User: The target is the chemotaxis response regulator protein-glutamate methylesterase CheB, from the Bacteroidota/Chlorobiota group, possibly just one domain of it.

Target sequence: MEKLNILVVDDSQSFREIITEFLKEQNEVGEVLTAKSGNEAIELLKKFLPNVILMDIVMPGLNGFETSEIIRKEHPLIPIIVLSGNEITDADEMVKKLNLNGYISKLNIMRELMPMIFKSIRKN

Starting minibinder: SQLSPLEFLAQVVWWSLPNISDEEFEELLKEFQEDLEKGKSIEEVLQKVEEKFGKKKYKKVMKRFKKFKKKMN

This is the structural model for those sequences.
């Protein structure tokens, strides 16, 4: 049975630890790697190809949209789900513009994450 | 970025109470938000879980909360 390998990109250490523990409790999840920055995520993708990327928007340096744009150039088929900690007024527009796979409010991460992951990896 | 207090409470509750309905969850979050706006601590806000769902479910939520709290240190 193939398990889902996930890359989580977020500058908050506590969030990375919490979400990793949550994801590892899910039977469908295999490896969970984390990156503390957009640049670290880009470097990890040279060695680790996840089934889905969870991308925080607000990060120092490269933000999540900038990071997603760079990743999309090298990895056009890996789904990217954006995580929003704030009401970001242009999240829908940017998700469409960059052809990303959706966004989840951090209010609803555990509620919506696995359904959104399954939706993003399912093809027609 | 870090979870806000409301975002943190939301994750703790959902993760701890897998059978909570969407309606119960949303109502609880609204009450959490009201309590946080009054300046209550996260521990005080979580007492709403006992009021709405009983001691058994409250203990599940508090166990998860304490685990998360340790990871934040």
């Amino acid at each position: 049975m193939e398990k889902l390998n996930i890359l989580v990109v977020d500058d908050s250490q506590s969030f990375r630890e919490i979400i990793t523990e949550f994801l590892k409790e899910q039977n469908e999840v295999g490896e969970v790697l984390t990156a503390k920055s957009g640049n670290e995520a880009i470097e990890l993708l040279k060695k680790f190809l996840p089934n889905v990327i969870l991308m925080d928007i607000v990060m120092p340096g490269l933000n999540g949209f900038e990071t997603s744009e760079i990743i999309r150039k090298e990895h056009p088929l890996i789904p990217i789900i954006v995580l929003s900690g704030n009401e970001i007024t242009d999240a829908d527009e940017m998700v469409k513009k960059l052809n990303l796979n959706g966004y989840i409010s951090k209010l609803n991460i555990m509620r919506e994450l696995m359904p959104m992951i399954f939706k993003s990896i399912r093809k027609n | 970025s870090q979870l806000s207090p409301l975002e943190f409470l939301a994750q703790v509750v959902w993760w701890s109470l897998p059978n909570i309905s969407d309606e119960e969850f949303e109502e609880l979050l609204k009450e959490f938000q009201e309590d946080l706006e009054k300046g209550k601590s996260i521990e005080e806000v979580l007492q709403k879980v006992e009021e709405k769902f009983g001691k058994k479910k409250y203990k599940k939520v508090m166990k998860r909360f304490k685990k998360f709290k340790k990871k934040m240190n």

Model: Every structure and effect here comes from computer prediction, with nothing measured in a lab.

User: What do the binder mutations Q2P and W14R do to affinity?

Model: They raise predicted affinity, and this variant becomes the baseline. Position 2, in the opening loop, only grazes the target either way. In helix 1, R14 packs against target M110 and R111 as W14 does, but loses a hydrogen bond to the M110 backbone and brings two positive charges together. Nearby, binder Q11 gains packing with target F15 and I109, and binder W15 with target I18, which may outweigh those costs.

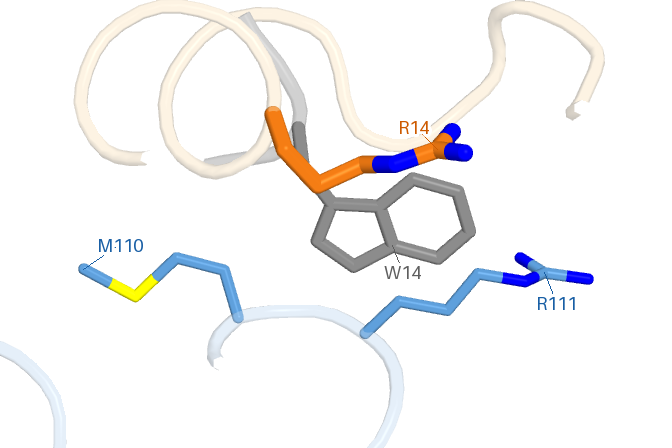
W14R beside target M110 and R111, with the old side chain gray, the new one orange and target residues blue. Throughout, dashed lines are the polar contacts of just the one model drawn; the text goes by what most predictions agree on, which may be fewer bonds.

User: Should I worry about E7P with A10V?

Model: Yes, binding is predicted to worsen sharply. In baseline helix 1, E7 rests on target K106 and L107, and A10 on L107. The variant has no reliable docked position, so its contacts are unknown. Proline may disrupt the helix, or valine may crowd L107.

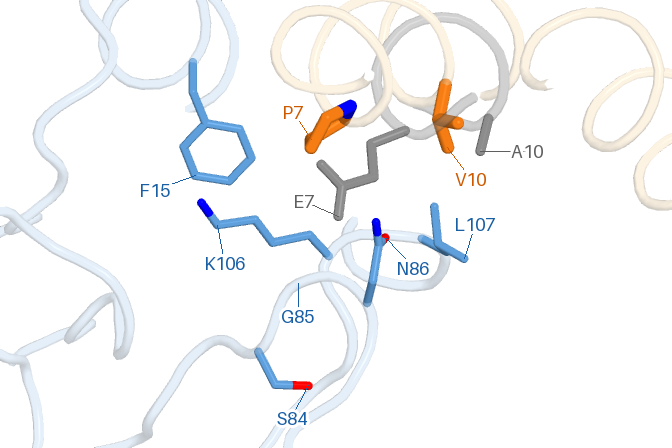
E7P and A10V with target F15, K106 and L107.

User: Does the E7D and L29W variant gain or lose affinity against the baseline?

Model: It loses a great deal of predicted affinity, and again cannot be placed with confidence. Aspartate keeps the charge of E7 but may be too short to lie along target K106 and L107. In helix 2, L29 only brushes target L107, and tryptophan there could be too bulky.

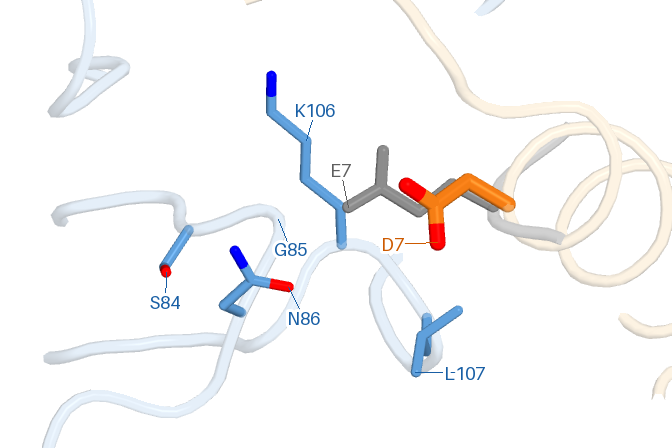
E7D with target G85, K106 and L107.

User: Tell me what Q11M and N19K do.

Model: They raise computed affinity, and both join the baseline. In helix 1, M11 gives up glutamine's hydrogen bond to the target K106 backbone, keeps its packing with target F15, I109 and M110, and adds I18. A flexible, nonpolar chain plausibly suits this greasy patch. Loop position 19 has no lasting target contact either way, so methionine is the likelier cause, though it is not tested alone.

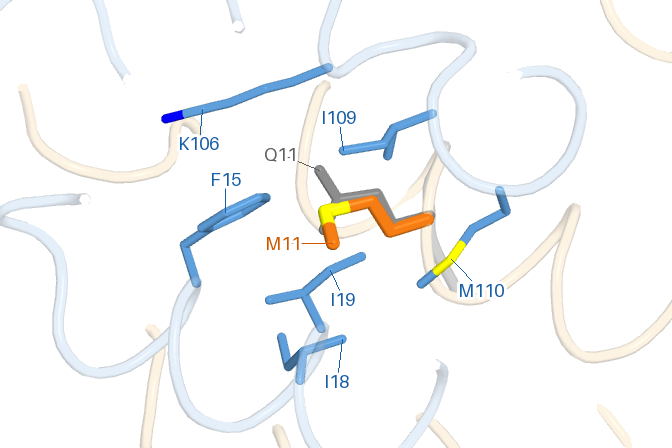
Q11M among target F15, I18, I109 and M110.

User: What do M11V and W15N do to affinity?

Model: They greatly reduce it in the prediction. V11 keeps only target M110. Its helix 1 neighbour W15 spreads over target I18, E21, F22, E25 and M110 and hydrogen-bonds to E25, whereas N15 just skims F22 and M110. Shrinking both probably leaves the hydrophobic patch poorly covered.

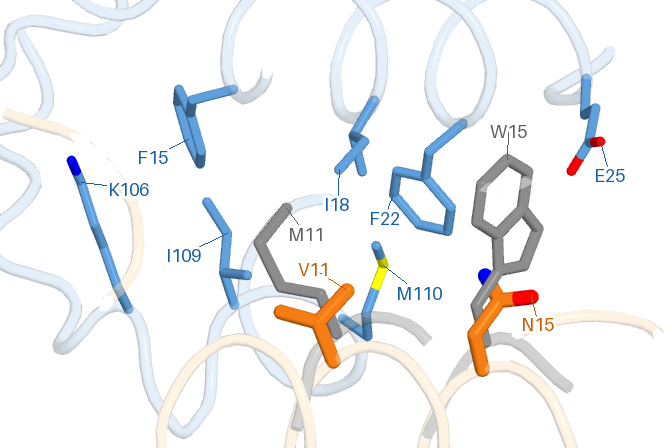
M11V and W15N with target F15, I18, F22, E25 and M110.

User: Is W15F with K71F a risk to binding?

Model: No, predicted binding is about level, so the baseline stays. F15 on the binder loses target I18 and the E25 hydrogen bond but retains the other packing. In helix 4, F71 drops lysine's salt bridge to target E17, still touches S14 and E17, and adds Q13. Either both mutations are tolerated or they offset each other.

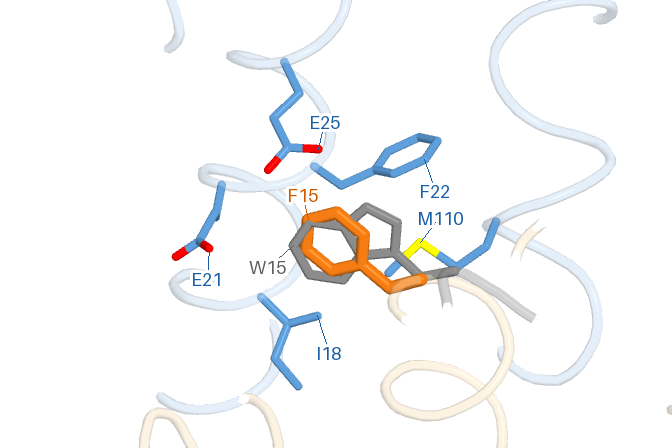
W15F with target I18, E21, F22, E25 and M110.

User: Does the I42F and K71L variant gain or lose?

Model: It gains predicted affinity and becomes the baseline. L71 packs on target S14 and E17 as lysine does, without the E17 salt bridge, so that charge pair seems dispensable. Position 42, in helix 3, makes no sustained target contact before or after. The contacts don't explain the gain.

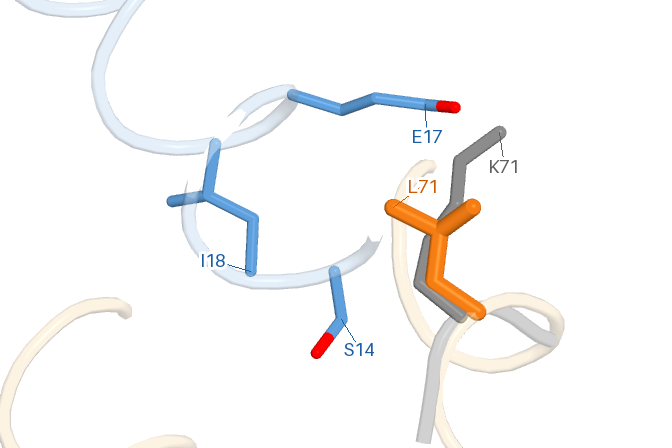
K71L beside target S14, E17 and I18.

User: Tell me the effect of R14Q and W15K.

Model: They lower modelled affinity steeply. Q14 removes the like-charge pairing with target R111 and hydrogen-bonds to the backbone of L107, M110 and R111. But K15 trades all of tryptophan's packing for a salt bridge to target E25, while binder R64 loses its own bridge to E25. The new polar contacts apparently cannot replace the ring.

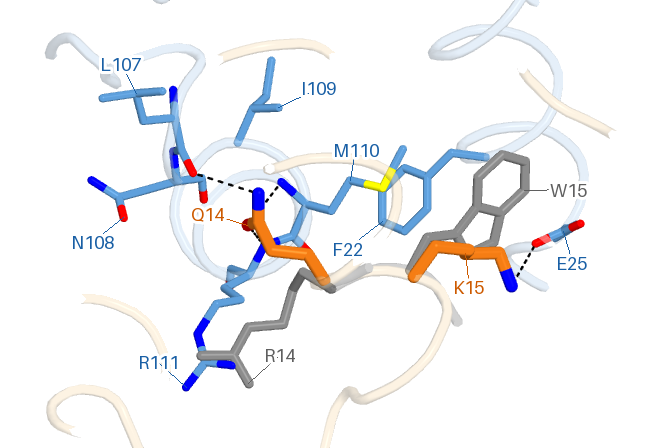
R14Q and W15K with target F22, E25, L107, M110 and R111.

User: What happens to affinity with E7Y and R64N?

Model: It is predicted to fall. Y7 keeps target K106 and L107, adds G85 and hydrogen-bonds to the N86 backbone. In helix 4, N64 loses arginine's salt bridge to target E25, and binder S1 also lets go of target D56 and V58. Either loss could outweigh what tyrosine adds.

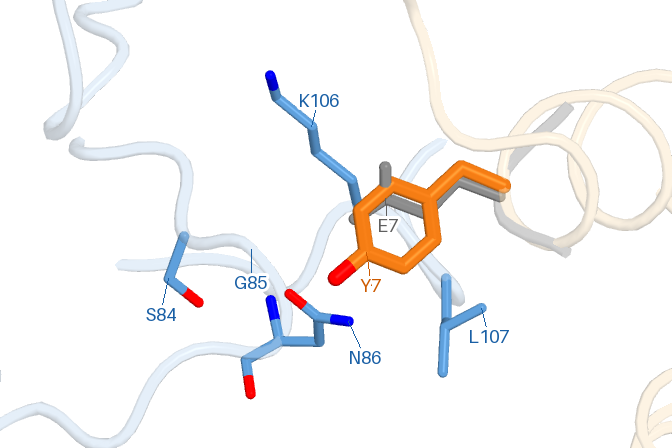
E7Y with target G85, N86, K106 and L107.

User: Should L3Y with L6V concern me?

Model: Yes, binding is expected to be much weaker. In the opening loop, Y3 keeps leucine's contacts with target S14 and F15 and adds S12. In helix 1, V6 still touches target L107. The contacts don't account for the drop, though valine generally suits helices less well than leucine.

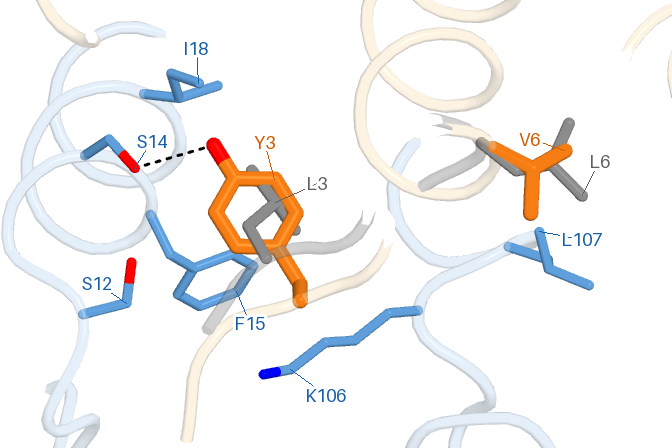
L3Y and L6V with target S12, S14, F15 and L107.

User: Is affinity gained or lost with S1A and W15H?

Model: Much is lost in the prediction. At the binder's tip, A1 preserves serine's backbone hydrogen bonds to target D11, D56 and V58. H15 still hydrogen-bonds to target E25 and touches F22 and M110, but stops packing on I18, E21 and E25. That makes the smaller, more polar ring the likelier cause.

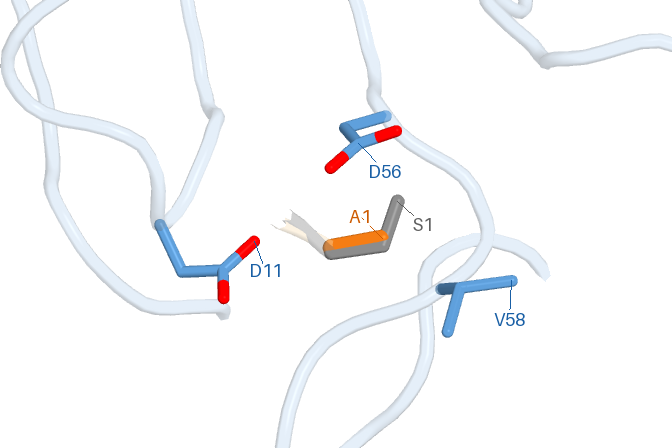
S1A with target D11, D56 and V58.

User: Tell me what F68R and L71Y do.

Model: They leave computed affinity about unchanged and are not kept. In helix 4, R68 still packs on target I18 and swaps phenylalanine's packing on E21 for a salt bridge. Y71 keeps target S14 and E17, adds I18 and hydrogen-bonds to E21. Binder K67 meanwhile loses its E21 bridge, so the glutamate may simply be changing partners.

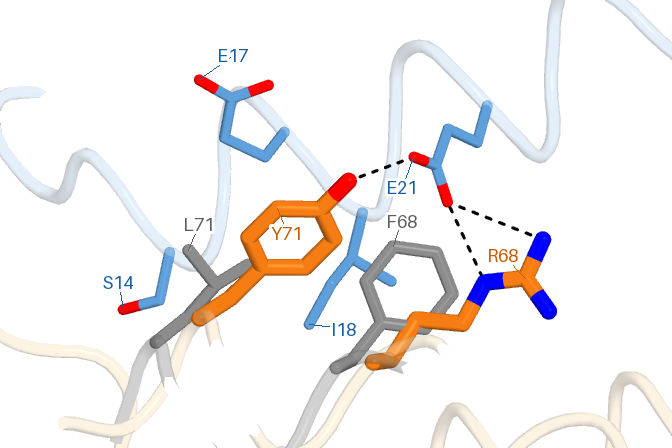
F68R and L71Y with target S14, E17, I18 and E21.

User: What do W15Y and F68M do to affinity?

Model: They cut predicted affinity heavily. Y15 keeps the hydrogen bond to target E25 but loses I18 and E21, and M68 keeps target I18 but also loses E21. Thinner coverage of this target helix may be responsible.

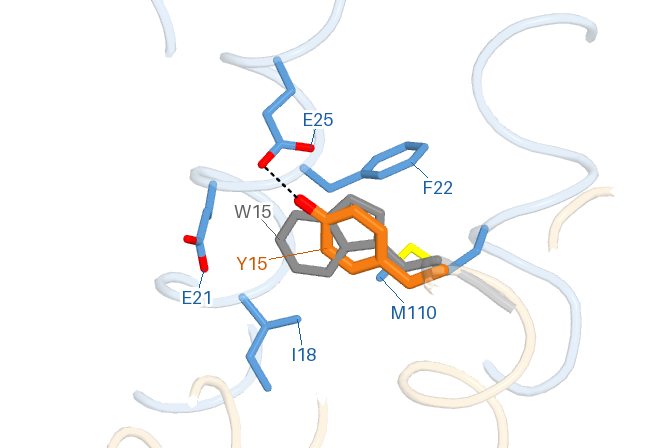
W15Y with target I18, E21, F22, E25 and M110.

User: Need I worry about P2Q with L6F?

Model: No, they seem to leave modelled binding alone, and the baseline stands. Where proline only grazes target S12, the restored Q2 packs on it and hydrogen-bonds to D11. F6 rests on target L107 as leucine does. The extra hydrogen bonds bring no evident net benefit.

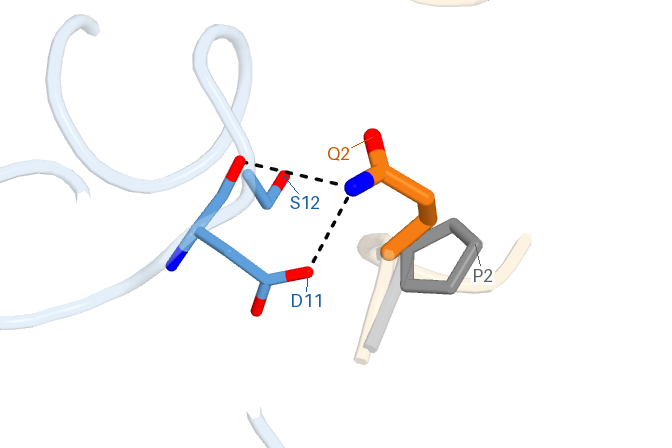
P2Q beside target D11 and S12.

User: Does the M11L and W15Y variant gain or lose affinity?

Model: It is predicted to lose a lot. L11 keeps target F15, I18 and M110 but misses I109. Y15 loses target I18, keeps the E25 hydrogen bond and adds one to the F22 backbone, while binder R64 shifts its salt bridge from target E25 to E21. Both Y15 variants fare badly and the phenylalanine one does not, so the hydroxyl may fit poorly, though each carries another mutation.

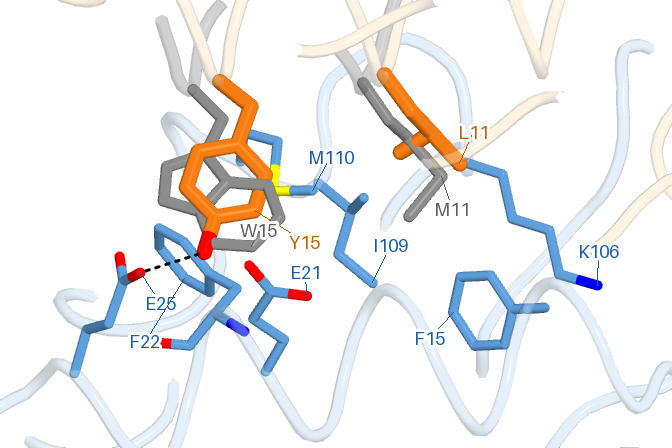
M11L and W15Y with target F15, F22, E25, I109 and M110.

User: Tell me what A10R and R14H do.

Model: They lower expected affinity markedly. R10 keeps alanine's contact with target L107 and hydrogen-bonds to its backbone, while H14 keeps target M110 and R111 and hydrogen-bonds to R111. However, binder L6 loses target L107 and binder E7 loses target K106. A large residue at position 10 may push helix 1 out of place.

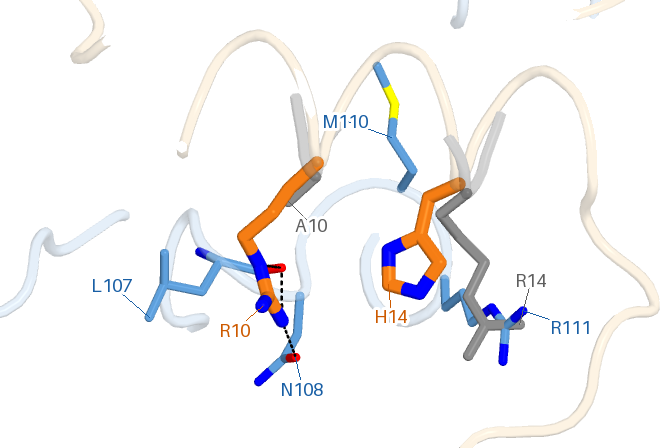
A10R and R14H with target L107, M110 and R111.

User: What do D22T and K67R do to affinity?

Model: They make little predicted difference and are not adopted. In helix 2, T22 loses aspartate's salt bridge to target R111 and hardly reaches it. In helix 4, R67 keeps lysine's packing and salt bridge with target E21. The R111 bridge therefore looks nonessential.

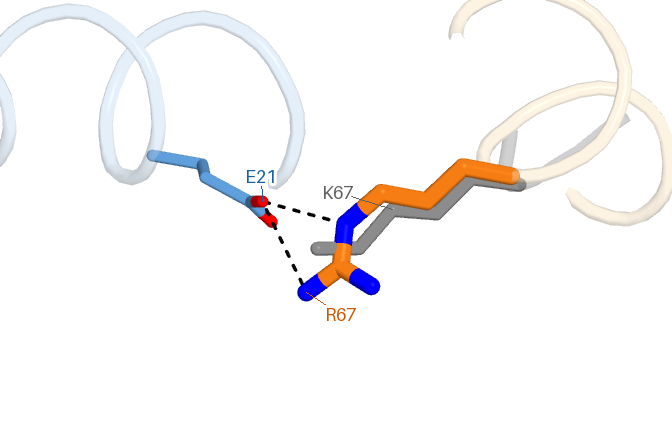
K67R beside target E21.

User: Which design is best overall?

Model: The one carrying Q2P, Q11M, W14R, N19K, I42F and K71L. It is predicted to bind far better than the start, with a confidently modelled interface.

Final sequence: SPLSPLEFLAMVVRWSLPKISDEEFEELLKEFQEDLEKGKSFEEVLQKVEEKFGKKKYKKVMKRFKKFKKLMN

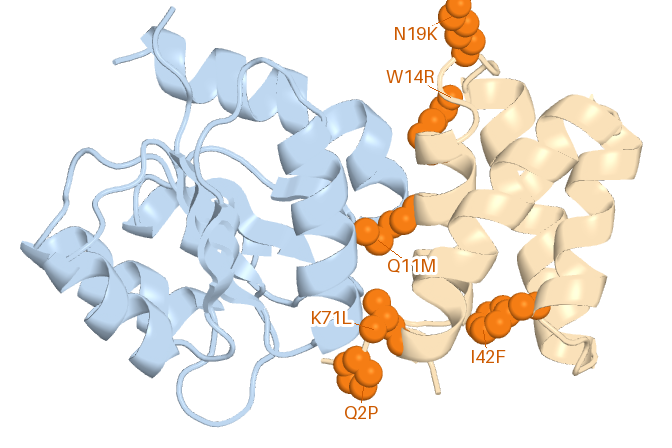
The final complex, with the target pale blue, the binder pale orange and side chains that differ from the start as orange spheres.

User: What does this target want from a binder?

Model: The predictions favor nonpolar coverage of target F15, I18, F22, I109 and M110, supplied by a long, flexible methionine at binder position 11 and tryptophan at 15. Phenylalanine seems tolerable at 15, but every variant with a more polar residue there fares far worse.

They also favor keeping binder L6, E7 and a small A10 against target L107, L3 against target S14 and F15, and the backbone of residue 1 against target D11, D56 and V58. Arginine is accommodated at 14 despite target R111. Along the target's acidic helix face, binder R64 pairs with E25 and a positive residue at 67 with E21, while leucine at 71 needs no salt bridge.

Avoid proline in the middle of helix 1, bulk at position 10, and trading hydrophobic packing for extra hydrogen bonds. Since the mutations come in pairs, each single-position preference remains an inference.